# Antibody Mutations at an Interface with Peptide Deformylase

The target was a bacterial peptide deformylase: MAILDILIWPDPRLLEVSQPVTEIDDDLRQLASDMLETMYDADGVGLAAPQVGIRKRMVIVDIHAGADERPSGEKPLVLINPEFTHKEGALSWEEGCLSVPGELGEVTRSAKVTMKYMDLEGQEHVVEADGLKAVALQHECDHLDGKLFVDYLSRLKRNVIRRRMNKLRAERAAGA

The starting antibody Fv, numbered sequentially along each chain: VH: DVQLQESGPSLVKPSQTLSLTCSVTGDSINDDFWSWIRKFPGNRLEYMGYVDDNGDTDYNPSLKSRISITRDTSKNQYYLDLNSVTTEDTATYYCANFVLGYWGQGTLVTVSA VL: DIVLTQSPATLSVTPGNSVSLSCRASQSIGKDLHWYQQKSHESPRLLIKFANERLSGIPSRFSGSGSGTDFTLSINSVETEDFGMYFCQQVVGSPYTFGGGTKLEIK

Modelled complex:
């Protein structure tokens, strides 16, 4: 179990398109485990493999991260080769991202989604989601295509965020 | 600290081209968005355009094809050319990065016969 | 073009009192609104960016609020140095239009 380094936008590796997973092996299971540990350590509800420098189409989502209690039967999702099969409606949400620390932005997403994916055992699943879960799934899947929530903001708002991120990266390089 | 300073003529004749220079110190114009904004008599502010970190421009449609904003990154300067001026172009001209709050002192340009 | 309507055009206040200045957008702009102060013979001074983010060095008596179409700049306990013009600017999309301004003057 390891805490992985999370890439900070505008790191160019965050802009790369991730490749399909073709084999579900113990290295991939270890990556998923390390990603979950990394997400919880950073107080996140989602993480995509490209955010830790791995160009594979795998994301994790746990909207109940840090909650005292989980709804019965709710588990963290590990989603391999996710594909949206339905999107409907519109929902605006103040989004944050572990790759854009300390920043929030209002993004409009589809309000409801249906997604198929493979789990770590190679079994295909379908998930229907709304609310935060729908937002999180869309947010994390954007990372697989090199998109971040800042890409939905005005150019000027994105530029303010970029300057703040570059300052943060310089501070971490000097003091970390 | 970042400083912006406008320079150029204070008087331009109608139908001529108004040309201004913005000199930037304390930051690089290779990054961010660098704008021209003017203030008319009567306290009306108008966004004119910008040049961005890629050298691409955005122009207020009200200035149509009369405006050109360019830059010289080796001098850390950017420029305004406004063609075919009329007396209605009389204004105080500012260079600015209005997102970060950097403004020049402004230069009054009078368009008069 | 997105039109910004500022009201009132002129606001007279006795120093020590609090005021609110209004800016209304012709369509939703989220929180992409800047507030400026401009005194005679000076350049515009950015006070608040993105509706409610006060810039470093701006006194805490200035605050911004609102989203969508209705925005407010509040000045608690106006000081004599606060008199002058106040402008809003939308920063959601080009052309990045300004409001017509509110003159804050001594009563």
């Amino acid at each position: 179990m390891a805490i992985l380094d999370i890439l900070i936008w505008p790191d160019p590796r965050l802009l790369e398109v991730s490749q399909p997973v073709t084999e579900i092996d113990d290295d991939l299971r270890q990556l998923a485990s390390d990603m979950l540990e990394t997400m919880y350590d950073a107080d996140g509800v989602g993480l995509a493999a490209p955010q830790v420098g791995i160009r594979k189409r795998m994301v994790i989502v746990d909207i109940h991260a840090g909650a005292d209690e989980r709804p019965s039967g709710e588990k963290p999702l590990v989603l391999i080769n996710p594909e949206f099969t339905h999107k409907e409606g519109a929902l605006s949400w103040e989004e944050g991202c572990l790759s854009v620390p300390g920043e929030l932005g209002e993004v409009t997403r589809s309000a409801k989604v249906t997604m198929k994916y493979m789990d770590l055992e190679g079994q295909e699943h379908v998930v229907e989601a709304d609310g935060l879960k729908a937002v999180a799934l869309q947010h994390e899947c954007d990372h697989l295509d090199g998109k971040l929530f800042v890409d939905y903001l005005s150019r000027l708002k994105r530029n303010v965020i970029r300057r703040r991120m570059n300052k943060l990266r310089a501070e971490r390089a000097a003091g970390a | 600290d970042v400083q912006l300073q406008e320079s150029g003529p204070s008087l331009v004749k109608p139908s001529q081209t108004l040309s201004l220079t913005c000199s930037v110190t304390g930051d690089s114009i290779n990054d961010d968005f660098w704008s021209w904004i003017r203030k008319f008599p009567g306290n009306r502010l108008e966004y004119m355009g910008y040049v961005d970190d890629n050298g691409d421009t955005d122009y207020n449609p009200s200035l149509k094809s009369r405006i050109s904003i360019t830059r010289d990154t080796s001098k850390n300067q950017y420029y305004l050319d406004l063609n075919s001026v009329t007396t209605e172009d009389t204004a105080t001209y500012y260079c600015a990065n209005f997102v970060l709050g950097y403004w020049g002192q402004g230069t009054l340009v009078t368009v008069s016969a | 073009d997105i039109v910004l309507t500022q009201s009132p055009a002129t606001l007279s206040v006795t120093p020590g009192n609090s005021v609110s200045l209004s800016c209304r957008a012709s369509q939703s702009i989220g929180k992409d609104l800047h507030w400026y102060q401009q005194k005679s013979h000076e350049s515009p001074r950015l006070l608040i960016k993105f509706a409610n983010e006060r810039l470093s060095g701006i006194p805490s008596r200035f605050s911004g609020s609102g989203s969508g179409t209705d925005f407010t700049l509040s000045i608690n306990s106006v000081e004599t140095e606060d008199f002058g013009m106040y402008f809003c600017q939308q920063v959601v999309g080009s052309p990045y239009t300004f409001g017509g301004g509110t003159k804050l003057e001594i009563k």

All structures and binding effects described here were computed rather than measured, so they remain predictions, however plausible.

## 1. Heavy-chain Phe33Ser

Heavy-chain Phe33Ser, in CDR-H1, was predicted to impair binding. The phenylalanine had packed against Arg155, Leu156 and Asn159 on a target helix. The mutant could not be placed reliably on the target, but a small, polar serine was probably unable to cover the same surface. The starting design remained the parent.

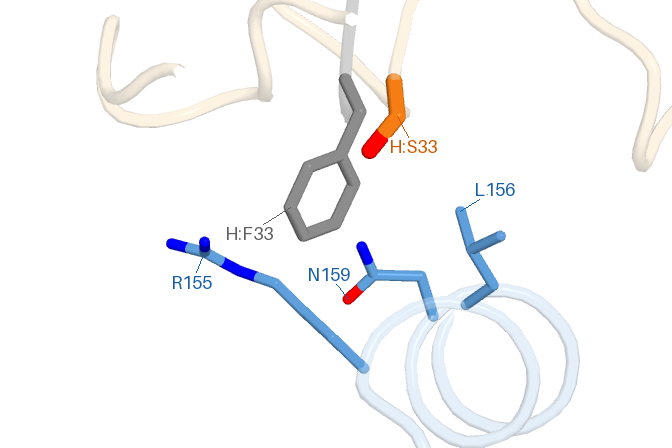
Heavy-chain Phe33Ser near target Arg155, Leu156 and Asn159, with the old side chain gray, the new one orange and the target residues blue. Dashes in these pictures mark polar contacts in a single prediction; the discussion ignores those that don't recur across predictions.

## 2. Heavy-chain Asp52Gln

Heavy-chain Asp52Gln, in CDR-H2, left predicted affinity essentially unchanged. The aspartate had formed a salt bridge with target Arg155, whereas the neutral glutamine made no lasting contact. That bridge apparently contributed little, as can happen when an ion pair barely repays the cost of shedding water. The parent was retained.

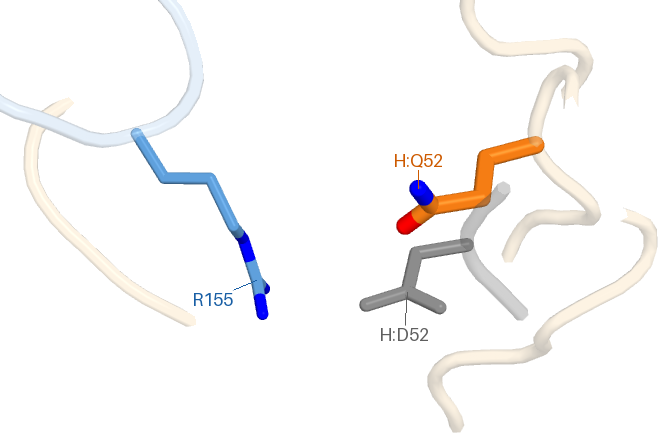
Heavy-chain Asp52Gln beside target Arg155.

## 3. Heavy-chain Asp27Ser

The CDR-H1 mutation heavy-chain Asp27Ser was expected to reduce affinity. Asp27 had paired with target Arg163, and serine had no charge to offer in its place. Although the mutant's binding geometry was uncertain, the result suggested that this salt bridge mattered more than the one to target Arg155. The mutation was dropped.

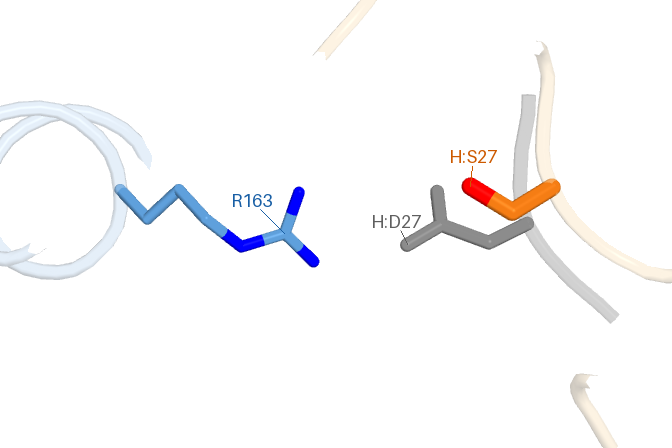
Heavy-chain Asp27Ser beside target Arg163.

## 4. Heavy-chain Asp53Tyr

Heavy-chain Asp53Tyr, in CDR-H2, was predicted to stabilize the complex. The aspartate had made no consistent contact, while the larger tyrosine just reached target Arg155, Asn159 and Arg162. Elsewhere, heavy-chain Asp31 gained salt bridges to target Arg162 and Arg163 and also packed against Arg163, while light-chain Glu53 lost its bridge to target Arg164.

Since the tyrosine's own contacts were faint, the benefit may have come largely from the improved engagement of Asp31. This design became the parent.

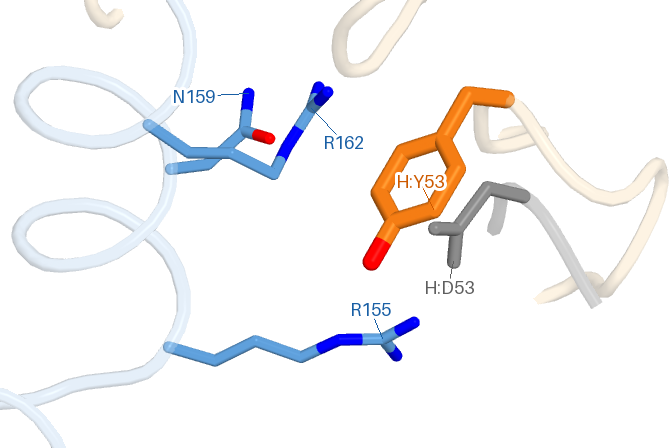
Heavy-chain Asp53Tyr with target Arg155, Asn159 and Arg162.

## 5. Heavy-chain Phe33Met

Heavy-chain Phe33Met was predicted to destabilize the complex severely and was discarded. The ring had again been resting on target Arg155, Leu156 and Asn159, and no dependable model emerged for its replacement. Methionine is hydrophobic but flexible, and it lacks a flat face. Together with the serine result, this suggested that the position needed the shape of the ring as well as nonpolar character.

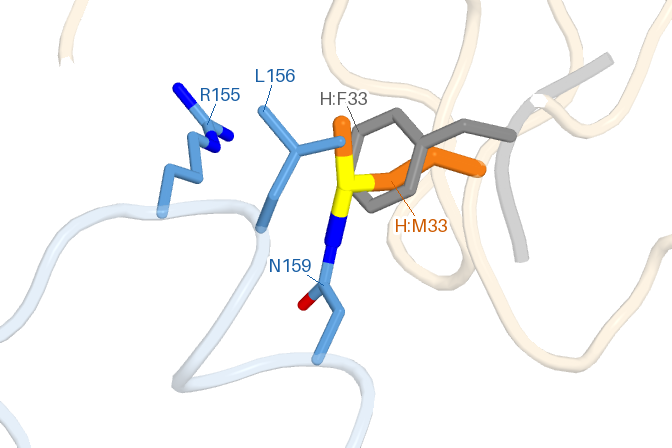
Heavy-chain Phe33Met with target Arg155, Leu156 and Asn159.

## 6. Heavy-chain Leu100Glu

In CDR-H3, heavy-chain Leu100Glu was expected to enhance affinity. The parent's leucine had only grazed target Arg163, whereas the glutamate formed a salt bridge with it. A marginal nonpolar contact thus gave way to a complementary charge, which plausibly suited this arginine-rich stretch of helix. The new parent carried both heavy-chain Tyr53 and Glu100.

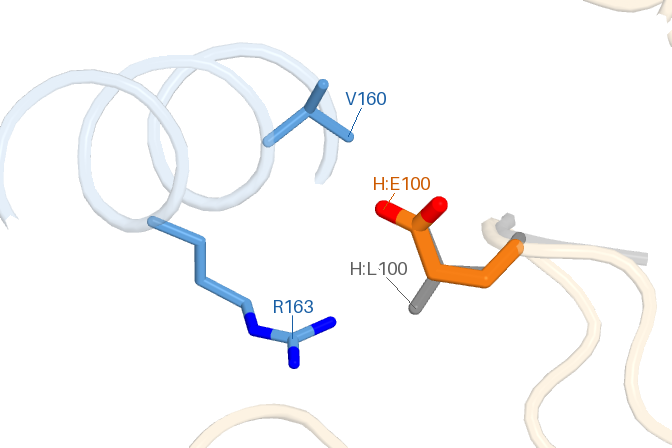
Heavy-chain Leu100Glu near target Val160 and Arg163.

## 7. Light-chain Phe50Ile

Light-chain Phe50Ile, in CDR-L2, was predicted to impair binding greatly. Phe50 had lain against target Lys157 and Val160, where a ring could cover both the lysine's hydrocarbon stem and the valine. The mutant's position on the target was unresolved, so it could only be inferred that the shorter, branched isoleucine fitted this surface poorly. Phe50 was kept.

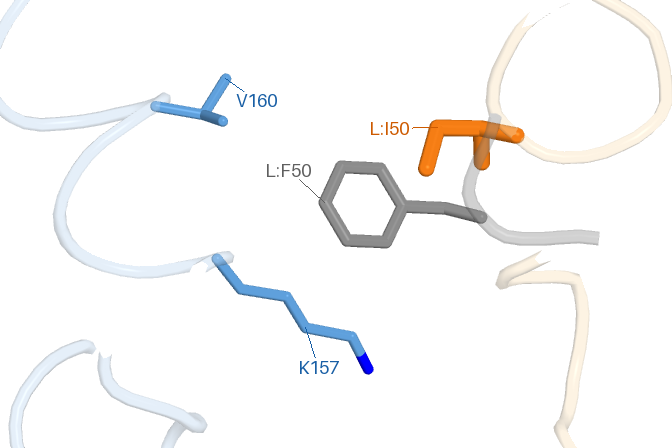
Light-chain Phe50Ile with target Lys157 and Val160.

## 8. Light-chain Tyr96Val

A reduction in affinity was expected from light-chain Tyr96Val, in CDR-L3. Tyrosine had packed against target Leu156, but valine held no stable contact, probably because it was too short. Heavy-chain Val99 gained packing with target Val160, and light-chain Val91 with target Leu156, while light-chain Asp32 lost a hydrogen bond to target Ser154. The gains evidently did not offset the losses, and the parent stayed in place.

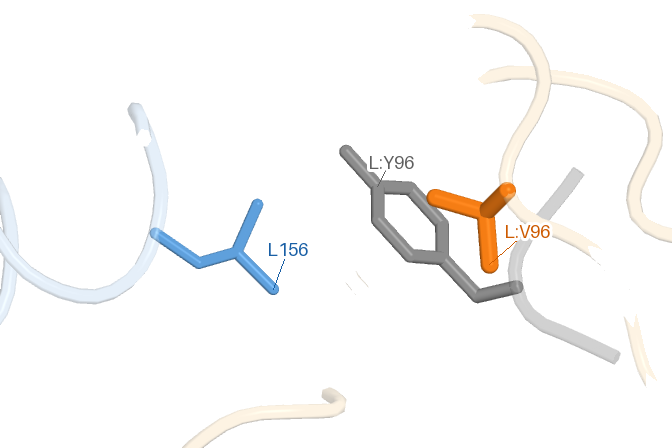
Light-chain Tyr96Val beside target Leu156.

## 9. Light-chain Tyr96Ser

Light-chain Tyr96Ser was predicted to destabilize the complex markedly. Like valine, serine failed to maintain the tyrosine's contact with target Leu156. Heavy-chain Val99 again picked up target Val160, but this time heavy-chain Glu100 lost its salt bridge to target Arg163. Both substitutions pointed to a need for a large side chain that could reach the leucine, and the smaller, more polar one fared worse. Tyr96 was retained.

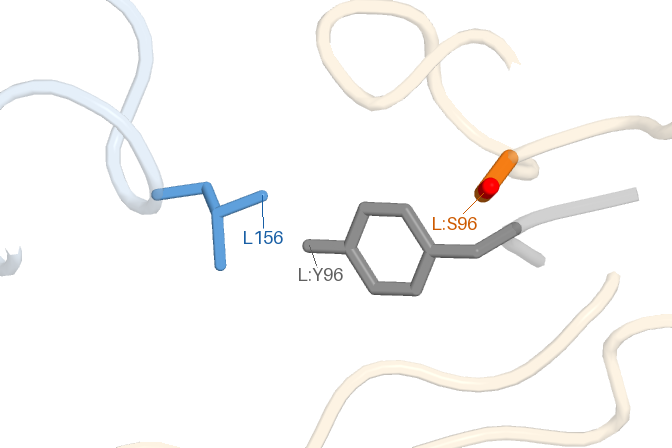
Light-chain Tyr96Ser beside target Leu156.

## 10. Heavy-chain Asp32Ala

Heavy-chain Asp32Ala, in CDR-H1, was expected to reduce affinity sharply. The aspartate had hydrogen-bonded to target Asn159 and had both packed against and formed a salt bridge with target Arg163. Alanine preserved only the packing, and light-chain Asp32 also lost its hydrogen bond to target Ser154. The value of heavy-chain Asp32 therefore seemed to lie in its carboxylate, which served two target residues at once. The parent was unchanged.

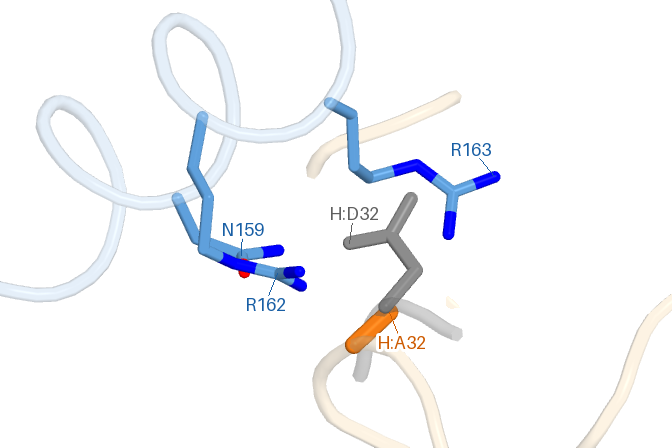
Heavy-chain Asp32Ala near target Asn159, Arg162 and Arg163.

## 11. Heavy-chain Val99Tyr

For heavy-chain Val99Tyr, in CDR-H3, the prediction was a large impairment of binding. Valine had packed against target Leu156, and the tyrosine mutant could not be modelled in a trustworthy arrangement. Crowding was a reasonable explanation, since several other antibody side chains already surrounded that leucine and may have left no room for another ring. The mutation was not carried forward.

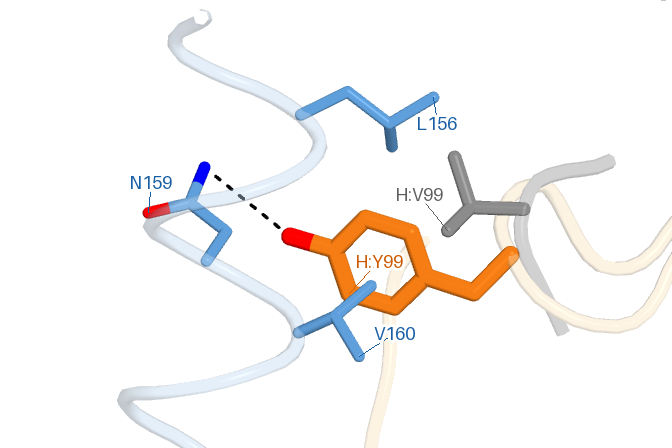
Heavy-chain Val99Tyr near target Leu156, Asn159 and Val160.

## 12. Light-chain Phe50Asn

Light-chain Phe50Asn was predicted to destabilize the complex substantially and was set aside. The ring's packing on target Lys157 and Val160 disappeared, and asparagine formed no persistent contact. Light-chain Asp32 gained a salt bridge to target Lys157 but lost its hydrogen bond to Ser154. Heavy-chain Asp31 and Phe33 also lost their packing on target Arg163 and Arg155, respectively.

With both a nonpolar and a polar replacement faring badly, the ring of Phe50 appeared important, perhaps for seating the whole interface.

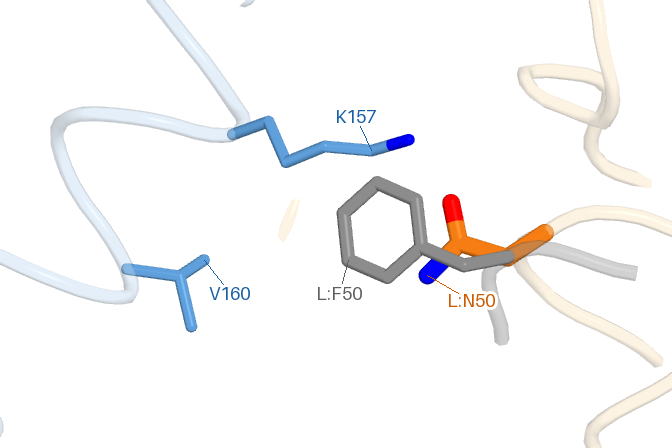
Light-chain Phe50Asn with target Lys157 and Val160.

## 13. Light-chain Val91Thr

Light-chain Val91Thr, in CDR-L3, was predicted to improve binding. Valine had only brushed target Ser154 and Leu156, whereas threonine packed against Leu156. The closer contact may have helped, although the contacts did not explain why exchanging a methyl group for a hydroxyl should produce it. This design became the parent, adding light-chain Thr91 to the two heavy-chain mutations.

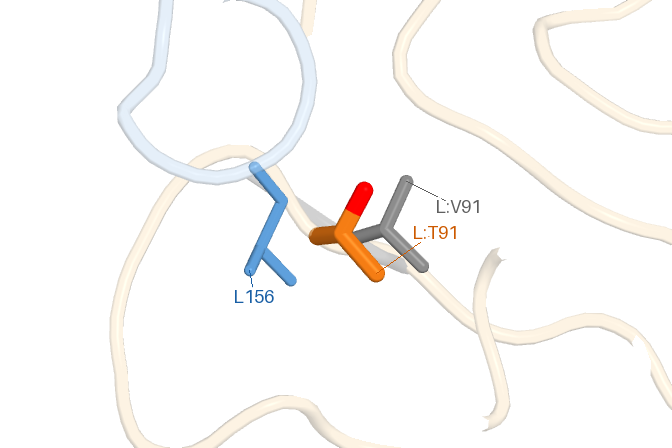
Light-chain Val91Thr beside target Leu156.

## 14. Light-chain Val92Glu

Little change in affinity was expected from light-chain Val92Glu, also in CDR-L3. Both side chains made only glancing contact with Ser154, in the target loop just before the helix. The added charge found no salt-bridge partner, which suggested that an acid needed specific placement to help, even at this basic site. The parent was kept.

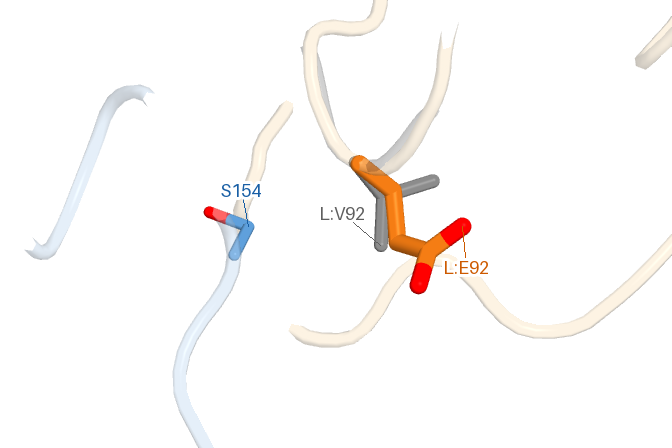
Light-chain Val92Glu beside target Ser154.

## 15. Light-chain Asp32Ser

Light-chain Asp32Ser, in CDR-L1, was predicted to impair binding severely. The aspartate had hydrogen-bonded to target Ser154, and the mutant gave no reliable bound structure. Serine can also form hydrogen bonds, but it may have lacked the necessary reach, or the negative charge to complement nearby target Lys157. Asp32 stayed.

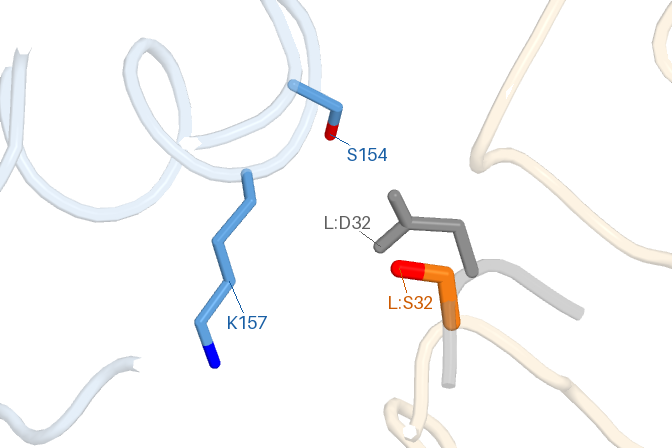
Light-chain Asp32Ser near target Ser154 and Lys157.

## 16. Heavy-chain Asp27Glu

Heavy-chain Asp27Glu was predicted to leave the stability of the complex about the same. Glutamate preserved the aspartate's salt bridge to target Arg163 despite its extra methylene group. Set against the earlier serine result, this suggested that charge mattered more here than exact length. The mutation was not adopted.

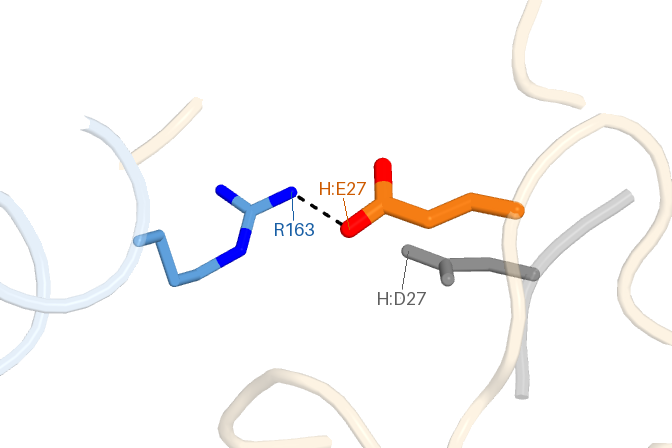
Heavy-chain Asp27Glu beside target Arg163.

## The best design and what the target favored

Design 13 was the best overall, combining heavy-chain Asp53Tyr and Leu100Glu with light-chain Val91Thr. It was predicted to bind far better than the starting antibody, with moderate confidence in the modelled interface.

Its sequence was: VH: DVQLQESGPSLVKPSQTLSLTCSVTGDSINDDFWSWIRKFPGNRLEYMGYVDYNGDTDYNPSLKSRISITRDTSKNQYYLDLNSVTTEDTATYYCANFVEGYWGQGTLVTVSA VL: DIVLTQSPATLSVTPGNSVSLSCRASQSIGKDLHWYQQKSHESPRLLIKFANERLSGIPSRFSGSGSGTDFTLSINSVETEDFGMYFCQQTVGSPYTFGGGTKLEIK

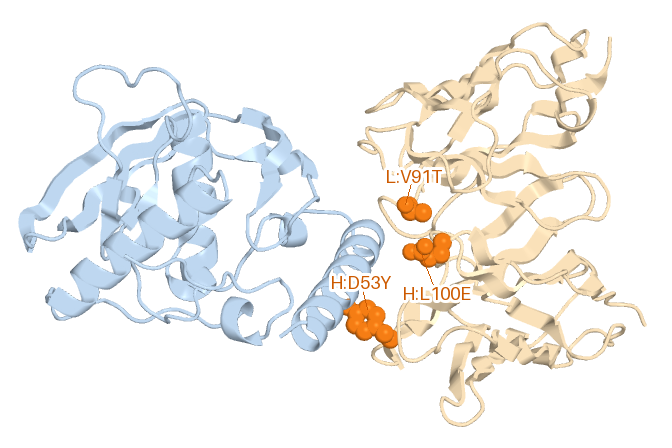
The final complex, with the target pale blue, the antibody pale orange and the side chains that differ from the start shown as orange spheres.

The predictions favored close packing around target Leu156 and Val160. Heavy-chain Phe33 and Phe98 and light-chain Tyr96 supplied rings against Leu156, joined by the compact heavy-chain Val99 and light-chain Thr91. Light-chain Phe50 covered target Val160 and Lys157.

At the polar positions, the predictions favored well-placed acids. Heavy-chain Asp27, Asp31 and Asp32 engaged target Arg163, with Asp31 also reaching Arg162 and Asp32 reaching Asn159, while light-chain Asp32 held target Ser154. Heavy-chain Tyr53, which came to pack on target Arg162, was preferred to aspartate. Heavy-chain Glu100 was preferred to leucine, although its bridge to target Arg163 was not evident in the final model.

The predictions argued against replacing the rings at heavy-chain 33 or light-chain 50 and 96 with nonaromatic side chains, adding bulk at heavy-chain 99, or removing the acids at heavy-chain 27 and at position 32 of either chain. They favored a snug, largely aromatic surface over the helix's nonpolar residues, flanked by carboxylates with definite partners.